The target is Immunity protein 40 domain-containing protein: MKKYYSLMELGIDAYAFPKQQALIIISKLKEKYVPILGGDVYCLNNRLITDSYDSWYCNLEAGETQQHFVERSCLVAKKYIENYPENDIVKKLFSIVTETDIFKYIE

The starting binder is a nanobody, numbered sequentially along its chain: QVQLQESGGGLVQPGGSLRLSCAASGFTFSDSTMSWVRQAPGEGREWVSFISPRGGIIFYADSVKGRFTIARDNVKNTLYLLMDSLKSDDTAVYYCAKRRYYSRRESSYYWGQGTQVTVSS

Modelled complex:
Amino acid sequence: MKKYYSLMELGIDAYAFPKQQALIIISKLKEKYVPILGGDVYCLNNRLITDSYDSWYCNLEAGETQQHFVERSCLVAKKYIENYPENDIVKKLFSIVTETDIFKYIE
Amino acid sequence: QVQLQESGGGLVQPGGSLRLSCAASGFTFSDSTMSWVRQAPGEGREWVSFISPRGGIIFYADSVKGRFTIARDNVKNTLYLLMDSLKSDDTAVYYCAKRRYYSRRESSYYWGQGTQVTVSS
Repeated sequence: MKKYYSLMELGIDAYAFPKQQALIIISKLKEKYVPILGGDVYCLNNRLITDSYDSWYCNLEAGETQQHFVERSCLVAKKYIENYPENDIVKKLFSIVTETDIFKYIE
Repeated sequence: QVQLQESGGGLVQPGGSLRLSCAASGFTFSDSTMSWVRQAPGEGREWVSFISPRGGIIFYADSVKGRFTIARDNVKNTLYLLMDSLKSDDTAVYYCAKRRYYSRRESSYYWGQGTQVTVSS
């Protein structure tokens, strides 16, 4: 399974990641103090990528420090992805949304 | 203001080569994924290729893989598309594109004016 998948066939110049790679990326973003604003879920079946239309989000709360927001948003993303159901036939891919281009932080 | 200006298009015979350039200004070029998108007459836009900020990750549409090469020069703030083995199906206006916002699913883009590539015998 690749580490990165292109979403170009869905008309998006962005990337999606299998569960294990997404968890690694979340750890890297936390280390760099980058909050995770949310993400989207896609299905991978026989090399075809389709939109599941599932997503999660995490917004800064009133009075929350930036440091606390980074920690909370990364935890929310981690839990969402860890608990997302998948099977051996239809794998899931996760995009991760940061304020700017995610590869500024992770490549 | 974000500005993207494509150049290098033209008329070529099948099997020929072209190099497209896109001069970028008004944003931090080295922080952005950059894309080439094309539109043939009477058709929708097709994503051709995109390249990560430092060039470590590159994607191509299956229709161009092996024939086209995307590259970037972060010193000159210029995006390139090297097109080899051109076919009549590659005839299109080619646009340089940058995402306006990095929001979920919903995307809008800054586009250049485009440069025409025509492949005909």

All structures and binding effects here are computed rather than measured, and may be mistaken.

We begin with S52K, in CDR2, a variant predicted to bind far less tightly than the starting baseline. The serine rests against target F103 and hydrogen-bonds to target E107. Lysine might seem to suit that glutamate, but no reliable complex emerges, perhaps for lack of room.

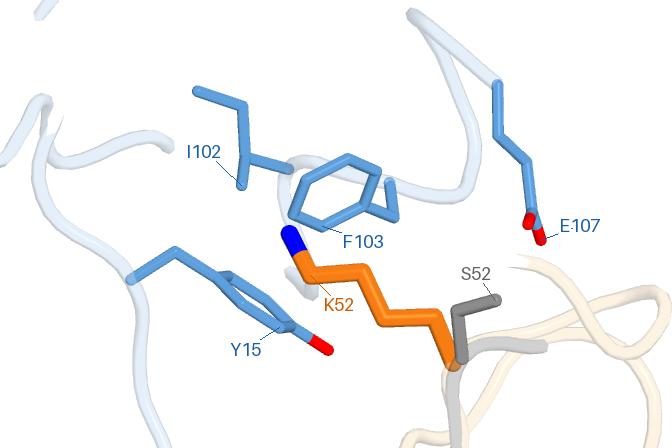
S52K overlaid on the earlier pose near target F103 and E107, with the old side chain gray, the new orange and target residues blue. Only one of the repeated predictions is pictured each time, with dashes for its possible hydrogen bonds; the text follows the consensus of the predictions, so the two can differ.

For the binder carrying G55Y, also in CDR2, predicted association is strongly disfavored relative to the baseline. The glycine only grazes target E107, yet the variant cannot be placed with confidence. The loop may need glycine's small size or backbone freedom.

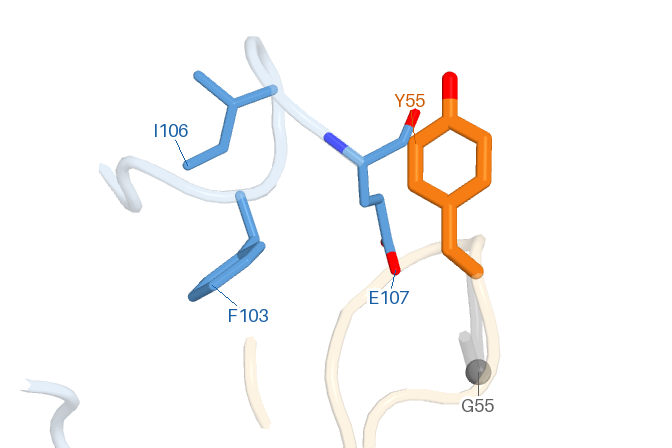
G55Y overlaid on the earlier pose, beside target F103, I106 and E107.

Computed against the baseline, S52M is strongly negative for binding. Serine's contacts with target F103 and E107 give way to an uncertain pose. Methionine is uncharged, so bulk or the missing hydroxyl explains this position better than charge.

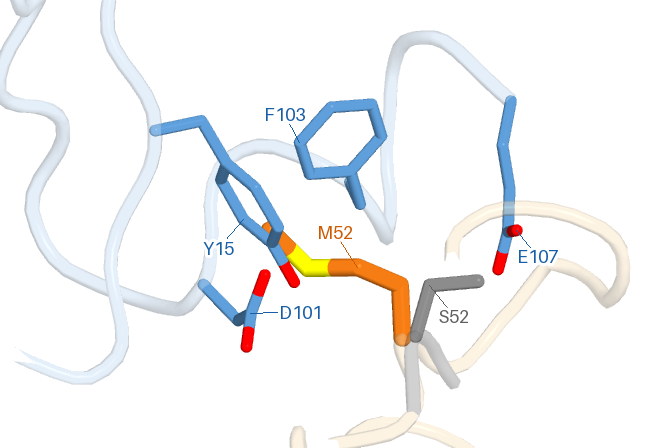
S52M on the earlier pose, with target Y15, F103 and E107.

The F59L variant, in CDR2, is predicted to bind much more weakly than the baseline. The phenylalanine lies across target Y4, Y5, S6 and Y15. Leucine yields no convincing pose, possibly because it cannot cover that patch as a flat ring does.

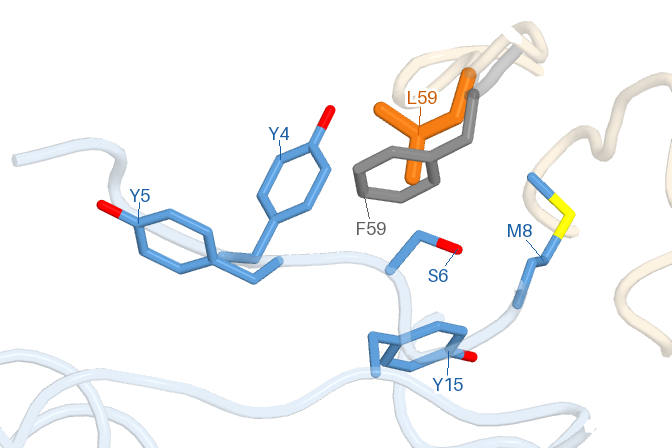
F59L among target Y4, Y5, S6 and Y15.

With S52D and the CDR3 mutation Y109M together, modelled association is heavily disfavored. Aspartate would put a negative charge beside target E107, while methionine gives up tyrosine's hydrogen bond to target D13. The pose is unresolved, and either mutation could be responsible.

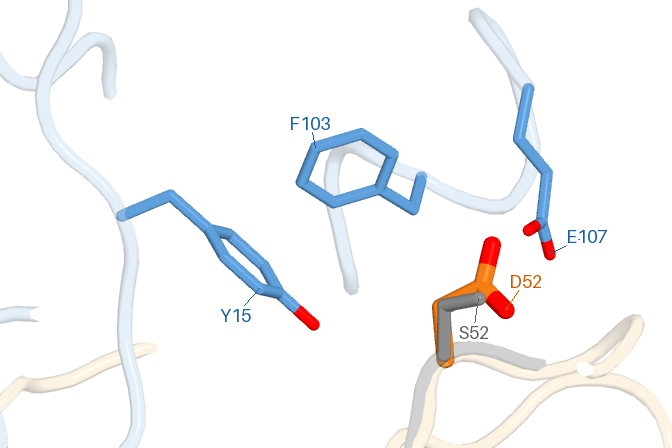
S52D on the earlier pose, near target Y15, F103 and E107.

G56H, in CDR2, computes as positive for binding and becomes the baseline. Histidine keeps glycine's backbone hydrogen bond to target E107, and over in CDR3, binder R104 gains packing against target S55. The local contacts do not explain the improvement.

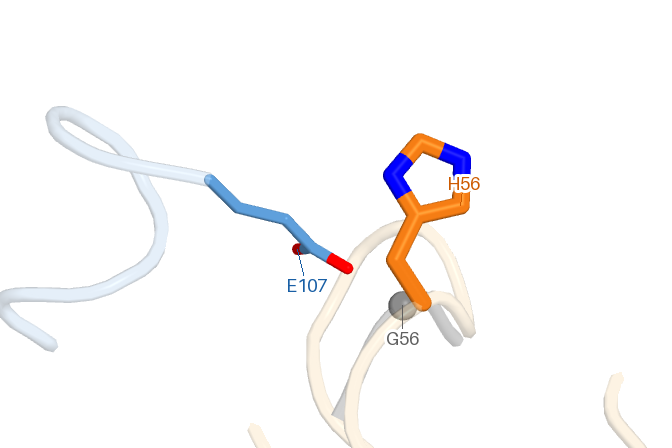
G56H beside target E107.

The S35N variant, in CDR1, is expected to bind far less tightly than this new baseline. Serine hydrogen-bonds to target D13. Asparagine can donate hydrogen bonds too, but no dependable pose results, suggesting that the spacing suits a short hydroxyl side chain.

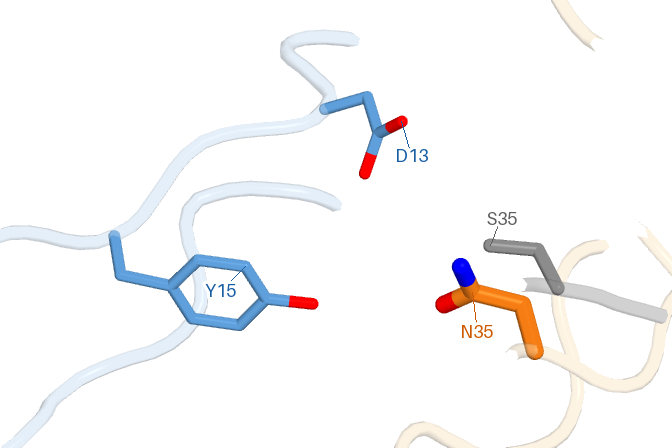
S35N with target D13 and Y15.

For the binder carrying H56D, predicted association is disfavored. The backbone bond to target E107 survives, but aspartate now presses against that glutamate, and the like charges probably repel. Binder F59 also loses its packing on target M8, and binder R104 its hydrogen bond to target S55.

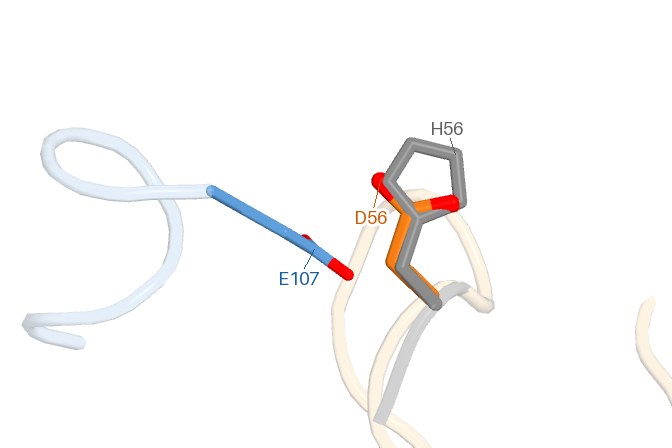
H56D next to target E107.

The next round pairs I57S in CDR2 with Y102F in CDR3, and the computed effect is sharply negative. Isoleucine nestles against target Y4, Y15 and F103, and tyrosine against target T100 and D101. The variant has no trustworthy pose, and lost hydrophobic surface cannot be separated from the lost tyrosine hydroxyl.

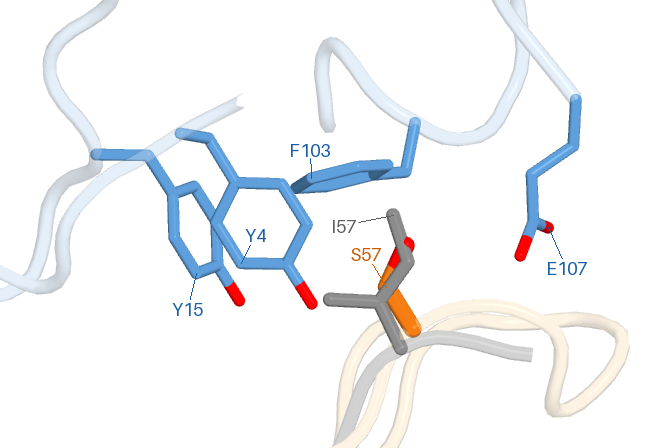
I57S among target Y4, Y15, F103 and E107.

The F50Y variant, in CDR2, is predicted to bind less tightly than the baseline. The ring still meets target M8, D13 and Y15 and adds a hydrogen bond to target S6, while binder R104 loses its packing against target S55. The new bond may not repay the cost of burying a hydroxyl.

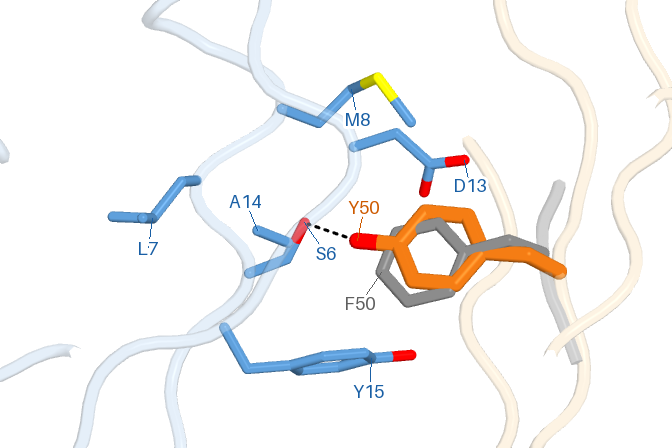
F50Y with target S6, M8, D13 and Y15.

For the binder carrying S52G and the CDR3 mutation R104P, predicted association is strongly favored, and both join H56 in the baseline. Glycine gives up serine's hydrogen bond and merely brushes target F103 and E107, while binder I57 gains packing and a backbone hydrogen bond with that glutamate. Proline trades arginine's contacts with target D40 and S55 for packing on target G38, G39, Y57 and V97, plus a backbone hydrogen bond to that tyrosine. Binder Y102 also reaches target E99. Glycine may let CDR2 settle closer, and proline may brace CDR3 against the target's strands, but neither is tested alone.

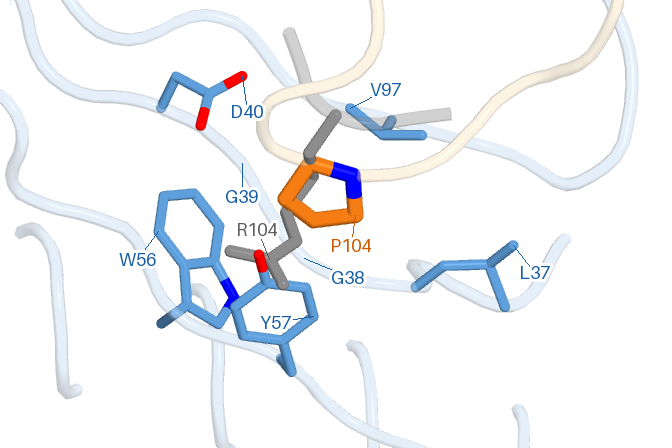
R104P with target G38, G39, Y57 and V97.

Computed against that baseline, R105Y in CDR3 is strongly negative for binding. Arginine forms salt bridges with target D40 and D51, hydrogen-bonds to target S55 and leans on target Y53. Tyrosine leaves the pose uncertain, plausibly because this acidic patch needs a positive partner.

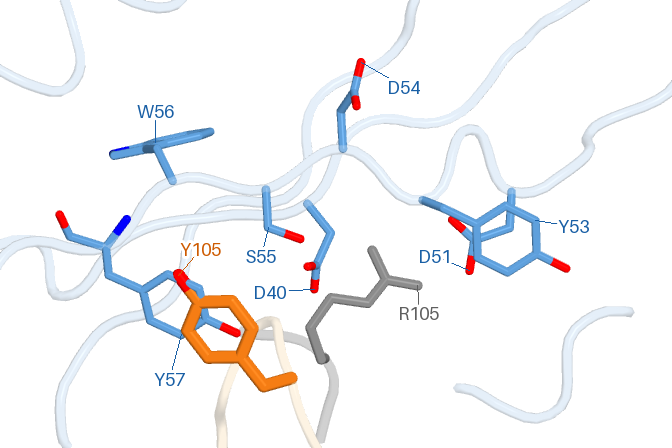
R105Y on the earlier pose, near target D40, D51, Y53 and S55.

The T33Y variant, in CDR1, is predicted to bind far more weakly. Threonine touches target D13 and hydrogen-bonds to target D101 through both backbone and side chain. No reliable complex emerges with tyrosine, whose ring probably crowds the site.

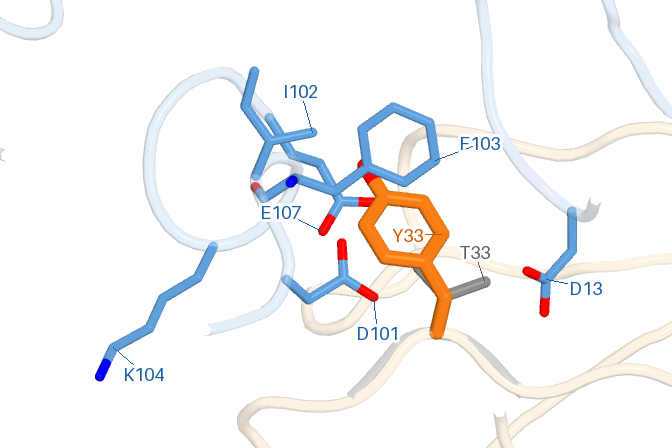
T33Y on the earlier pose, with target D13 and D101.

With Y102T, modelled association is strongly disfavored relative to the baseline. Tyrosine lies along the target loop from E99 to D101 and hydrogen-bonds to the aspartate. Threonine only skims target L37, V97 and T98, apparently too short to replace those contacts.

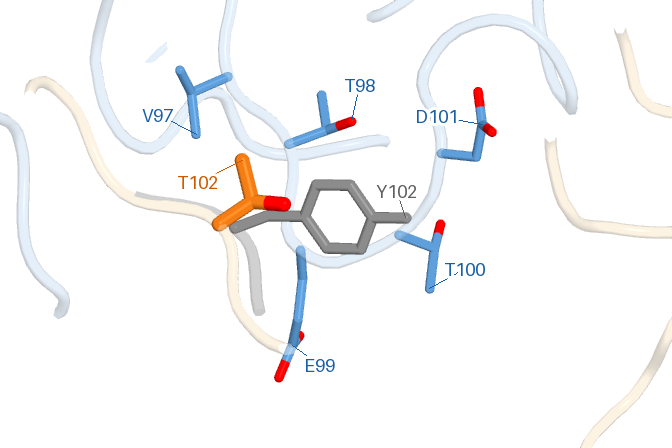
Y102T beside target residues V97 through D101.

S103W, in CDR3, computes as markedly negative for binding. Serine hardly reaches target Y57 and V97, whereas tryptophan covers both, along with target L37 through D40. Some contacts appear elsewhere, but binder T33, Y102 and P104 lose packing on target D13, D101 and G38, respectively. The large ring seems to gain its surface by unseating other residues.

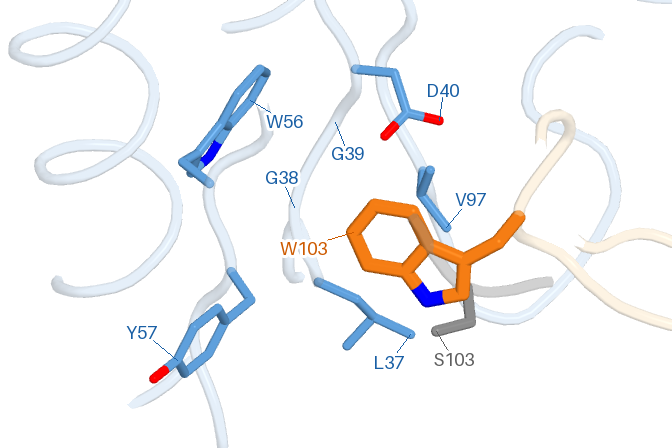
S103W with target L37 through D40, Y57 and V97.

The variant combining F50L and I57L is predicted to bind much less tightly than the baseline. Binder position 50 loses target F103, and position 57 exchanges its hold on target E107 for packing on target Y4 and a backbone hydrogen bond to target Y15. Binder W47 and F59 gain contacts, while binder T33 and R105 lose some. Shape seems to matter beyond hydrophobicity, though neither leucine can be singled out.

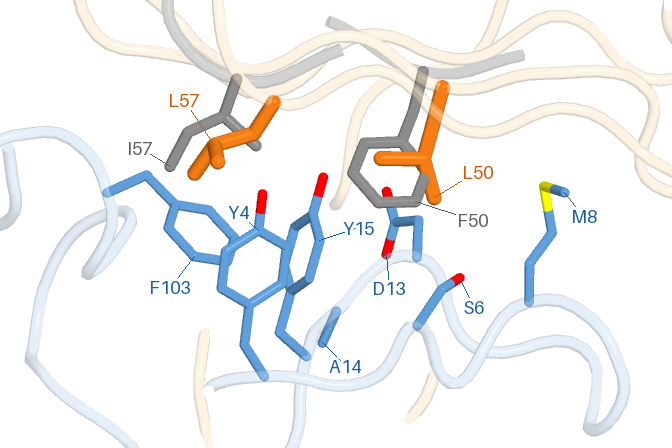
F50L and I57L among target Y4, M8, D13, Y15 and F103.

For the binder carrying G55K and F59I, predicted association is heavily disfavored. In the baseline, the glycine backbone now hydrogen-bonds to target E107, and the phenylalanine rests on target S6 and M8. The variant cannot be confidently placed. Both positions fared badly when changed alone, so either mutation may contribute.

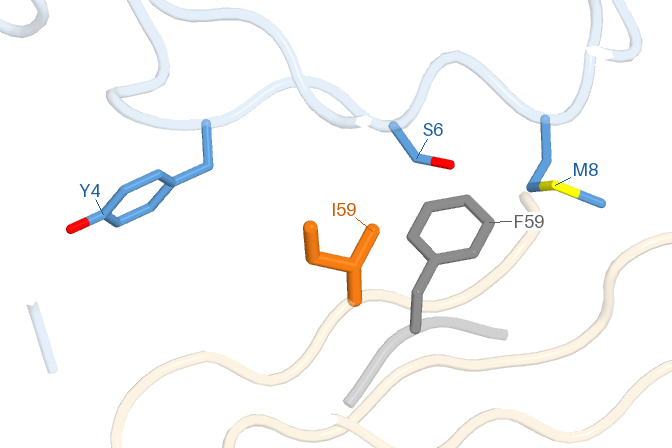
F59I near target Y4, S6 and M8.

The best design carries S52G, G56H and R104P, and is predicted to bind far better than the start, with a confidently modelled interface: QVQLQESGGGLVQPGGSLRLSCAASGFTFSDSTMSWVRQAPGEGREWVSFIGPRGHIIFYADSVKGRFTIARDNVKNTLYLLMDSLKSDDTAVYYCAKRRYYSPRESSYYWGQGTQVTVSS

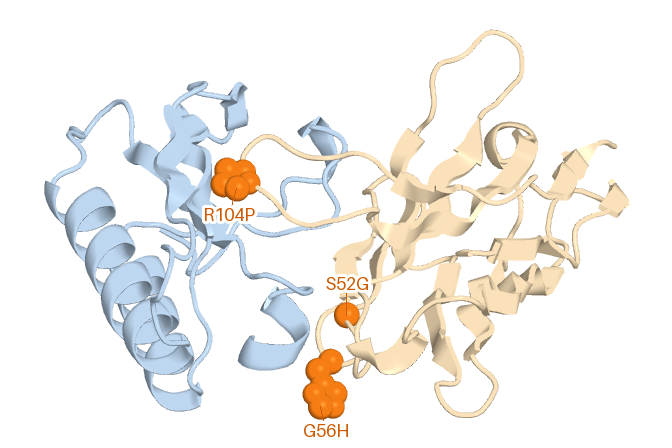
The final complex, with the target pale blue, the binder pale orange and the side chains that differ from the start as orange spheres.

The predictions favor a binder that meets this target's acidic residues with well-placed polar groups. Binder R105 supplies the positive charge for target D40 and D51. The hydroxyls of binder S35 and Y109 engage target D13, and those of binder T33 and Y102 engage target D101. The CDR2 backbone from R54 to I57 holds target E107, while binder D31 pairs with target K104.

Around target M8, Y15 and F103, the models prefer specific hydrophobic shapes: phenylalanines at binder positions 50 and 59 and probably isoleucine at 57, alongside the untested framework W47. They also favor glycine at 55, histidine at 56, and the combination of glycine at 52 with proline at 104.

The changes to avoid are added bulk at binder positions 33, 35, 52, 55 and 103, negative charge near target E107, and removal of the ring at binder position 102 or the charge at 105. An extra hydrogen bond or broader packing need not improve predicted binding, particularly when established contacts are lost along the way.